# Side-chain substitutions in a minibinder against NAD(+) diphosphatase

The target, NAD(+) diphosphatase from Actinomycetes (possibly a single domain): MICLIHDGGDRAVLARQAAWPPRMFSLLAGFVEAGESFEVCVAREIREEIGLTVRDVRYLGSQPWPFPRSLMVGFHAVADPDQDFSFHDGEIAEAGWFTRDEVRAALDAGDWTTTSSESKLRLPGSVSIARIIIESWAAARD

The starting minibinder, 78 residues long: GLAALERELQYYLDQKAANAAGFEKDHLIAYRASGLNIFEFIQTLSPADLARFADHAEDDQYISEQIWRLLEEIEKAQ

Backbone model:
């Protein structure tokens, strides 16, 4: 699954996996465990990975991938921005709330492979479902 | 040497730009015009078009991994 977490307003959560280079952020993603509904899986993964409790989990859609035979499932979710992040097992190195203006600036600056950017926030490249979801959110008004 | 690493980096930067341009031509222009969310848009694709979409994504992942590897190697060589 992949999930855009927002505060119901102007901010969204982006996270960096510990294995990724510094300043490289994306949406939270995780695997669906057997026997869970997607909504339960989304809420569990978010709490386990970054310590947030979410509500209003909204299904965006699903896409079977032809290779490997996997199912990508997309969501939006709402979280109270006053919650603290917690990173339990070191998979996520950092997470933060970013405004639409910060996200738009990062989108305009390039992507993870842009060598000239000094931005603290770098986003996935244009050939990415994560970036497309981020762009759609950043372009929308509340 | 460093010069060889920098030439290889430029090769993959060019490949990334070419793949992104192809993805935009093949899919993003139509996606933006559709008014659909990305999952809805992908559902409209023929099996052949879906395979092309997936090929772009797989190519981008591979190219990005090479760029990250080369950037790290160049840093170590300095």
């Amino acid at each position: 699954m992949i999930c855009l977490i927002h505060d119901g307003g102007d901010r969204a959560v982006l996270a960096r996996q510990a294995a990724w280079p510094p300043r490289m952020f994306s949406l939270l993603a995780g695997f669906v465990e057997a026997g869970e509904s997607f909504e339960v899986c989304v809420a569990r993964e978010i709490r386990e990975e970054i310590g947030l409790t979410v509500r209003d989990v909204r299904y965006l859609g699903s896409q079977p991938w032809p290779f490997p035979r996997s199912l990508m499932v997309g969501f939006h979710a709402v979280a109270d921005p006053d919650q603290d992040f917690s990173f339990h097992d070191g998979e996520i190195a950092e997470a933060g709330w970013f405004t639409r203006d910060e996200v738009r600036a990062a989108l305009d600056a390039g992507d993870w492979t842009t060598t000239s950017s000094e931005s603290k926030l770098r986003l996935p490249g244009s050939v990415s479902i994560a970036r497309i979801i981020i762009e759609s959110w950043a372009a929308a008004r509340d | 040497g460093l010069a060889a690493l920098e030439r290889e980096l430029q090769y993959y930067l060019d490949q990334k730009a070419a793949n992104a341009a192809g993805f935009e031509k093949d899919h993003l222009i139509a996606y933006r015009a559709s008014g659909l969310n990305i999952f809805e848009f992908i559902q409209t694709l023929s099996p052949a078009d879906l395979a092309r979409f997936a090929d772009h994504a797989e190519d981008d992942q591979y190219i990005s991994e090479q760029i990250w590897r080369l950037l790290e190697e160049i840093e170590k060589a300095q």

The target's site combines a helix bearing I129, I132 and I133, strands that include L60 to W65 and M72 to G74, and loops presenting P21, D111, W112, T113, S126 and V127. The binder faces it with three helices.

All structures and outcomes here come from computation, not experiment. Each candidate carries substitutions in the binder and is compared with its parent sequence, the best design so far.

## 1. F23I and F39Y

Problem: Do F23I and F39Y together help or hurt?

Solution: They hurt predicted binding badly. In the parent sequence, F23 rests on target V127 and I132, while F39 lies against the target's strands and I133. Shrinking one ring to isoleucine and adding a hydroxyl to the other could spoil either fit, but the candidate has no reliable pose to inspect.

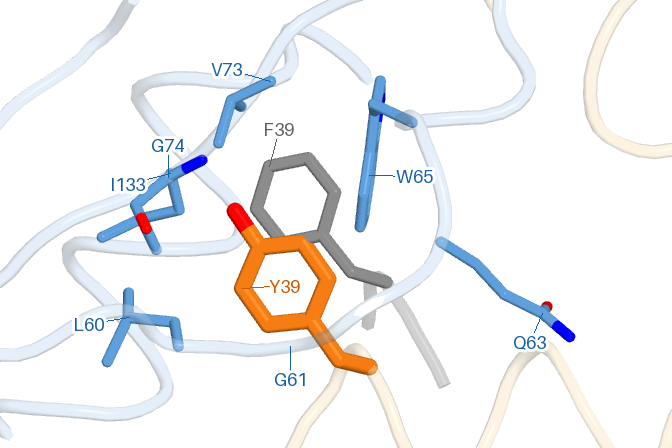
F39Y near target L60, G61, V73 and I133, with the old side chain gray, the new one orange and target residues blue. Throughout, dashed lines are the polar contacts of just the one model drawn; the discussion ignores those that don't recur across predictions.

## 2. S64D and L71R

Problem: True or false: the S64D/L71R candidate is predicted to bind less tightly than the parent sequence.

Solution: False; modelled binding is tighter, and both substitutions are carried forward. Binder position 71 trades a contact with target T115 for a hydrogen bond to the backbone of target T113. Position 64 only grazes that loop before and after. The new bond is a plausible cause, though the pair is tested together and binder K16 loses its salt bridge to target D111.

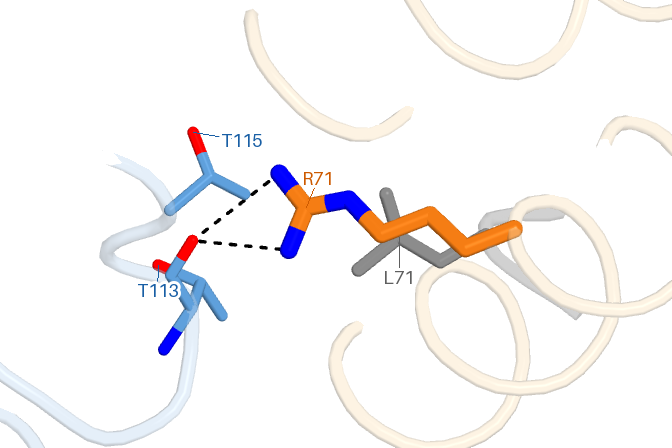
L71R beside target T113 and T115.

## 3. I38L

Problem: How does binding fare with I38L?

Solution: Predicted binding is impaired. Leucine keeps the contact with target I132 and adds target I129, and binder K16 regains its salt bridge. These contacts do not explain the decline; isoleucine's branching may simply fit better.

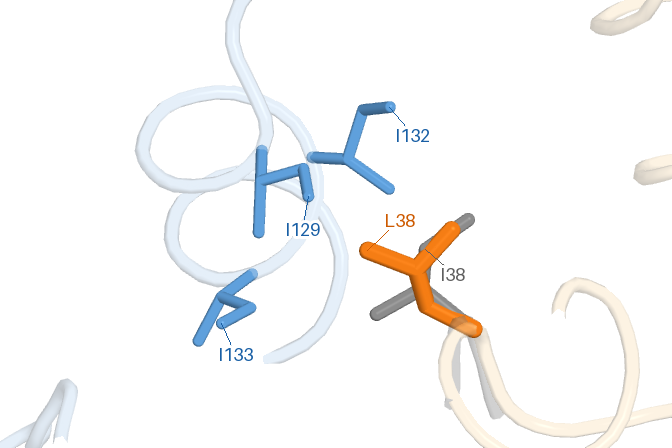
I38L beside target I129, I132 and I133.

## 4. F23W and F53K

Problem: Is F23W with F53K a gain, a loss or neutral?

Solution: A predicted loss. W23 hydrogen-bonds to the backbone of target S126 but gives up target I132. Where F53 presses against target W65 and I129, lysine hardly reaches the surface. Lost hydrophobic contact at either position could outweigh the new bond.

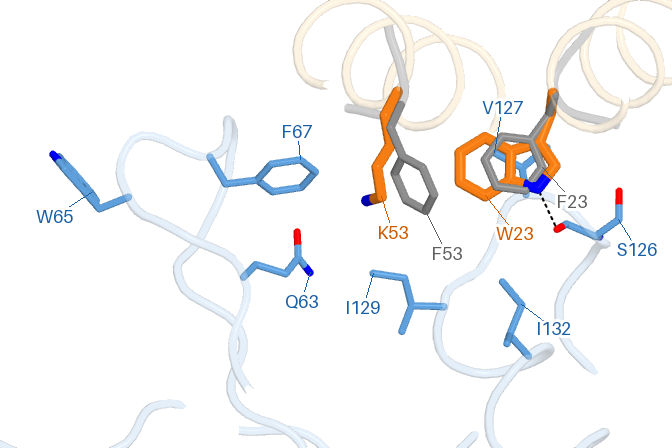
F23W and F53K with target W65, S126, V127, I129 and I132.

## 5. N19W and F23M

Problem: Does combining N19W with F23M help or hurt?

Solution: It hurts greatly in the prediction, and the binder cannot be placed with confidence. In the parent sequence, N19 skims target V127, while F23 covers target S126, V127 and I132. Tryptophan may crowd the loop, or flexible methionine may be a poor replacement for a flat ring.

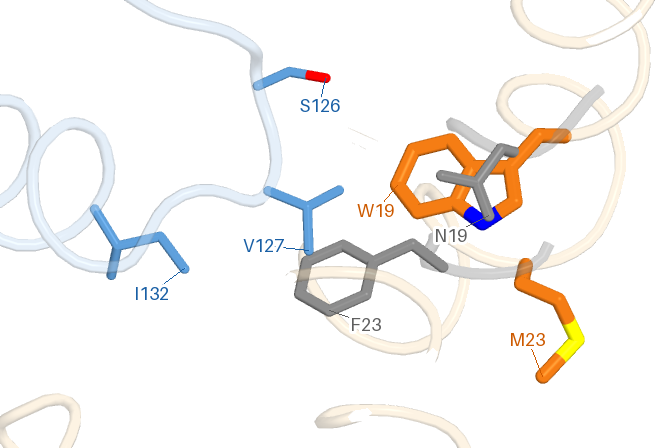
N19W and F23M near target S126, V127 and I132.

## 6. K16P and E58F

Problem: True or false: K16P with E58F weakens predicted binding.

Solution: True, expected binding is far weaker. The parent's K16 leans on target T113 and its E58 brushes target F67, but the candidate yields no trustworthy pose for comparison. Proline lacks the backbone NH that helices rely on, so it may disturb helix 1, although E58F could also contribute.

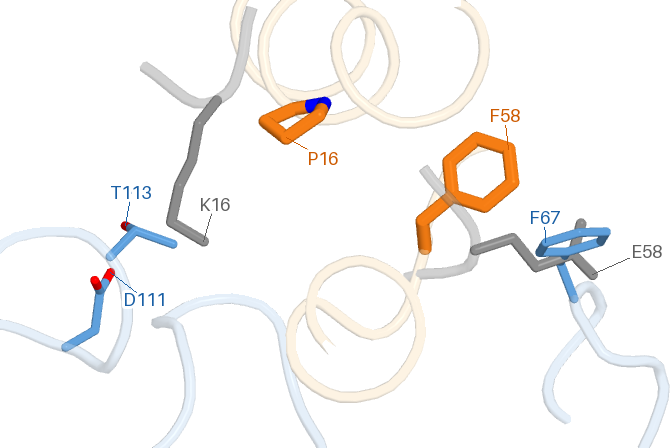
K16P and E58F with target F67, D111 and T113.

## 7. K16Y

Problem: What is the binding outcome of K16Y?

Solution: Predicted binding improves, and Y16 joins the parent sequence. Tyrosine keeps lysine's contact with target T113 while also resting on target D111 and hydrogen-bonding to it. A rigid ring with a polar tip seems well suited to this loop. Elsewhere, binder Y31 gains a hydrogen bond to target S136, and binder D64 and I67 settle against target W112.

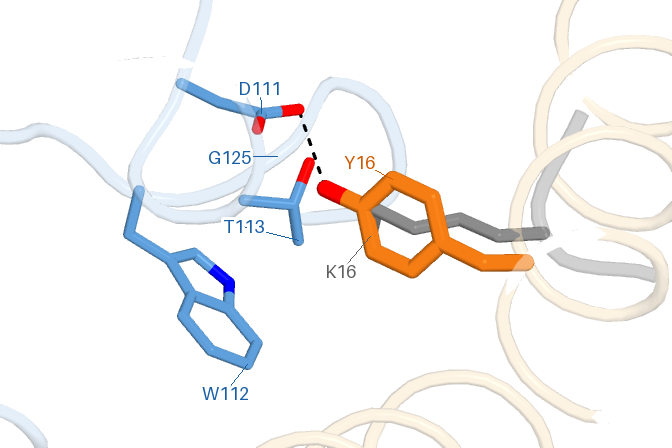
K16Y beside target D111, W112 and T113.

## 8. A20W

Problem: Should A20W be labelled gain, loss or neutral?

Solution: A large predicted loss. Alanine sits at the fringe of target S126 and V127. Tryptophan makes fuller contact with S126, but binder F23 loses its own contact there, and binder Y31 loses its bond to target S136. The bulky ring probably displaces its neighbours.

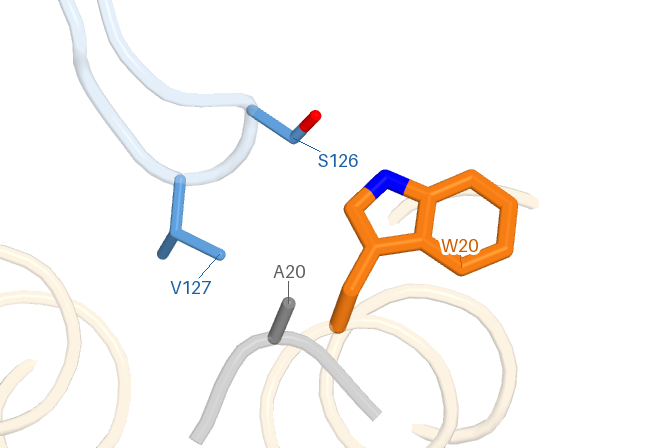
A20W beside target S126 and V127.

## 9. R71K

Problem: Does R71K help or hurt?

Solution: It sharply hurts modelled binding. Lysine loses both arginine's packing against target T113 and its hydrogen bond to that backbone, yet stays near the positive charge of target R122. It apparently keeps the repulsion without the compensation that arginine's longer reach and guanidinium group provide.

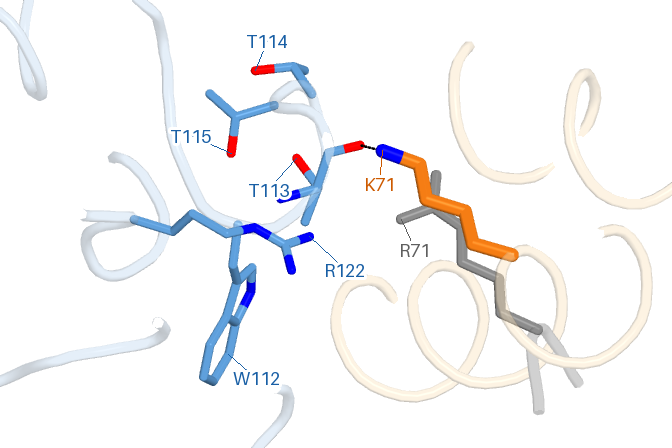
R71K with target W112, T113, T115 and R122.

## 10. E72D

Problem: True or false: E72D is expected to loosen binding relative to the parent sequence.

Solution: False; predicted binding is roughly equal, and E72 stays. Neither acid makes lasting contact with the target, so shortening the side chain while keeping its charge probably changes little.

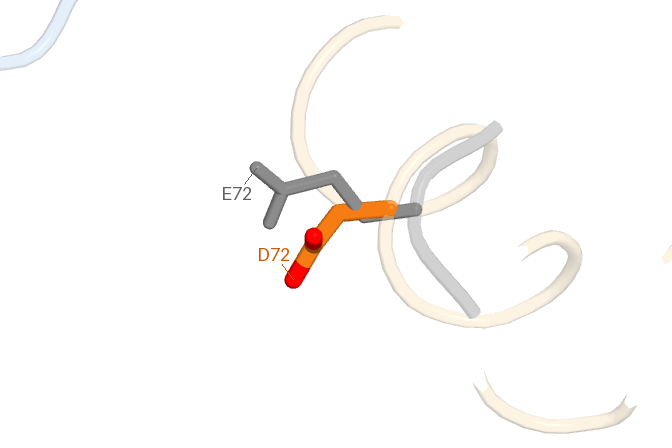
E72D, with no target residue close enough to draw.

## 11. F39T and D60M

Problem: How would you characterise binding after F39T and D60M?

Solution: Severely impaired in the prediction, with no dependable pose. The parent's F39 spans target L60 to S62, M72 to G74 and I133, while its D60 touches target V127. Threonine is probably too small to cover the strands, but its effect cannot be separated from that of D60M.

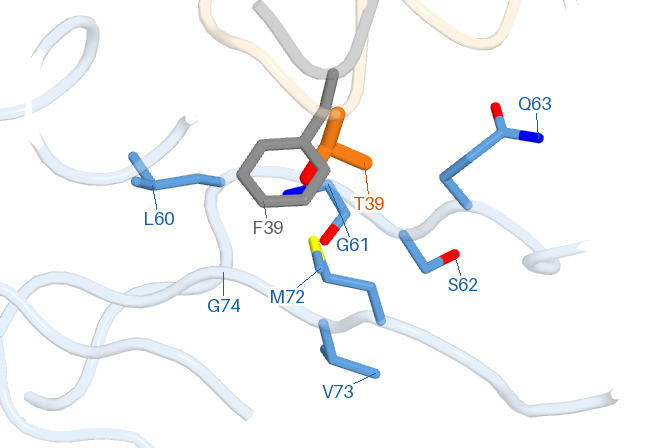
F39T laid onto the earlier design's pose, near target L60, G61, S62, M72 and G74.

## 12. I42M and A57I

Problem: Gain, loss or neutral: where does I42M with A57I fall?

Solution: A predicted gain, and both are carried forward. I42 contacts only target Q63, whereas methionine also reaches target W65 and I129. A57 scarcely meets target V127, whereas isoleucine sits against both V127 and W65. Together they seem to fill hydrophobic space around target W65, outweighing the loss of binder Y31's bond to target S136.

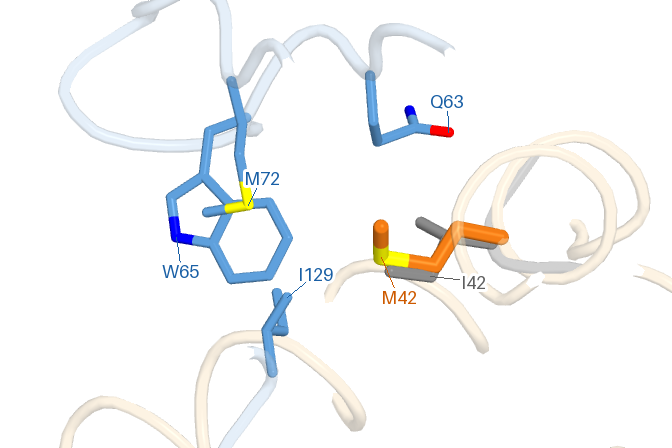
I42M among target Q63, W65, M72 and I129.

## 13. A20T and E58K

Problem: Do A20T and E58K help or hurt?

Solution: Neither; computed binding is about the same, and the parent sequence stands. Like alanine, T20 only brushes target S126 and V127. K58 gives up glutamate's faint contacts with target W65 and F67, which probably contribute little.

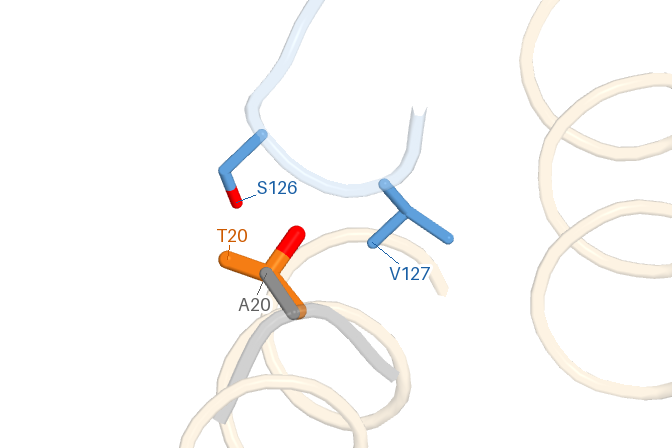
A20T beside target S126 and V127.

## 14. F23V and W68I

Problem: True or false: F23V with W68I lowers predicted affinity.

Solution: True, modelled affinity falls steeply. V23 keeps target V127 but loses S126 and I132. I68 keeps target P21 and W112 but loses P22 and tryptophan's hydrogen bond to the backbone of target A19. Both side chains shrink, and this candidate alone cannot show which matters more.

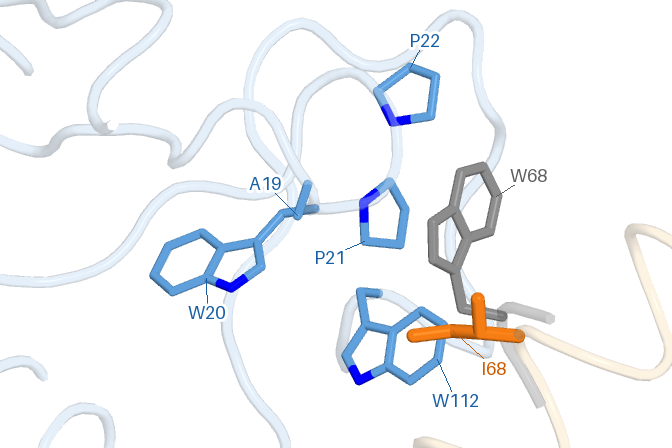
W68I with target A19, P21, P22 and W112.

## 15. M42N and F53W

Problem: What happens to binding with M42N and F53W?

Solution: Predicted binding is greatly impaired. N42 hydrogen-bonds to target Q63 but loses methionine's contacts with target W65 and I129. W53 touches the same residues as phenylalanine, while binder F23 comes away from target S126 and V127. A polar group in hydrophobic space, a larger ring shifting the binder, or both could be responsible.

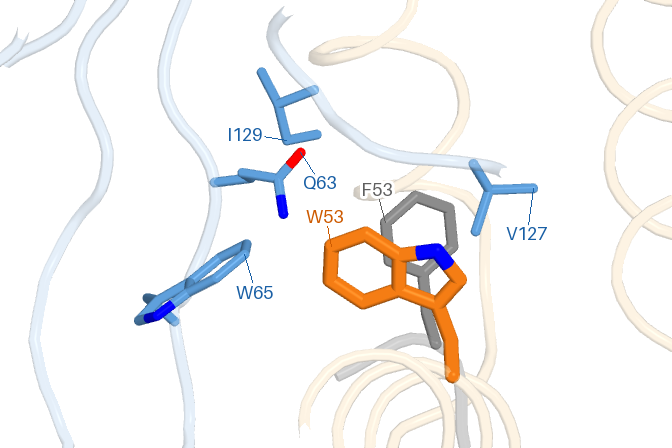
F53W near target Q63, W65, V127 and I129.

## 16. W68V

Problem: Does W68V count as a gain, a loss or neutral?

Solution: Neutral for predicted binding, so W68 stays. Valine keeps target P21 and W112 while losing P22 and the bond to the target's A19 backbone, so those lost contacts appear dispensable. Isoleucine loses the same ones in candidate 14, making F23V the likelier cause of that decline.

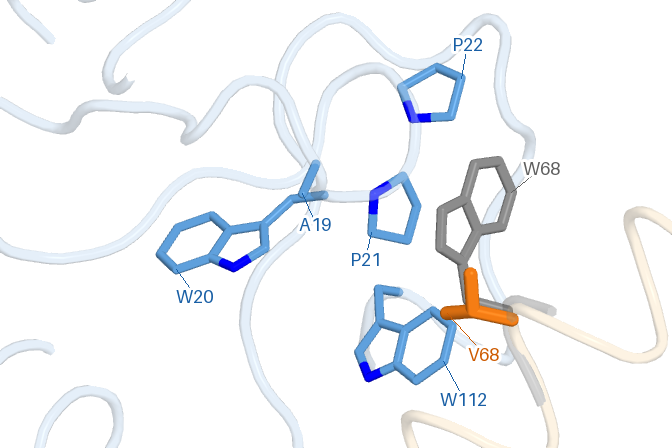
W68V with target A19, P21, P22 and W112.

## What this target wants from a binder

The best design carries K16Y, I42M, A57I, S64D and L71R. Its interface is modelled with confidence, and its predicted binding is far better than that of the starting design.

Its sequence: GLAALERELQYYLDQYAANAAGFEKDHLIAYRASGLNIFEFMQTLSPADLARFADHIEDDQYIDEQIWRLREEIEKAQ

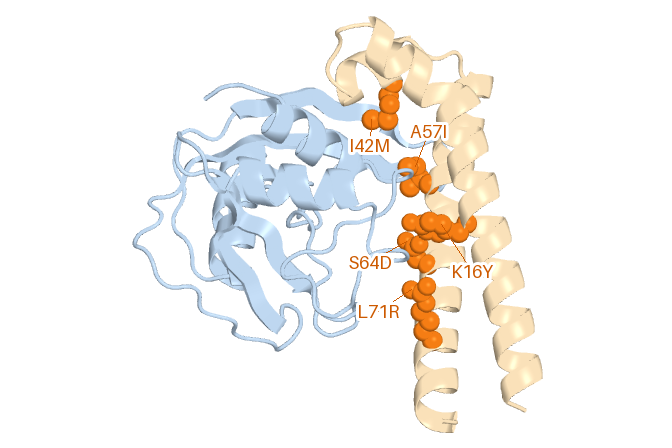
The whole final complex, with the target pale blue, the binder pale orange and side chains that differ from the start as orange spheres.

The predictions favor a hydrophobic centre: binder F23 against target V127 and I132, I38 against target I132, F39 across the target's strands, and M42, F53 and I57 around target W65. Every candidate replacing one of these phenylalanines fares worse, though always alongside a second substitution.

At the target's D111 to T113 loop, they favor side chains that both pack and hydrogen-bond, namely tyrosine at binder position 16 and arginine at 71. Binder position 20 appears best kept small, while 68 tolerates valine and 72 accepts either acid.

The predictions argue against tryptophan at binder position 20 and, less directly, against proline at 16 or polar residues at 42 and 53. Even conservative substitutions deserve caution at this interface, since I38L and R71K each weaken modelled binding.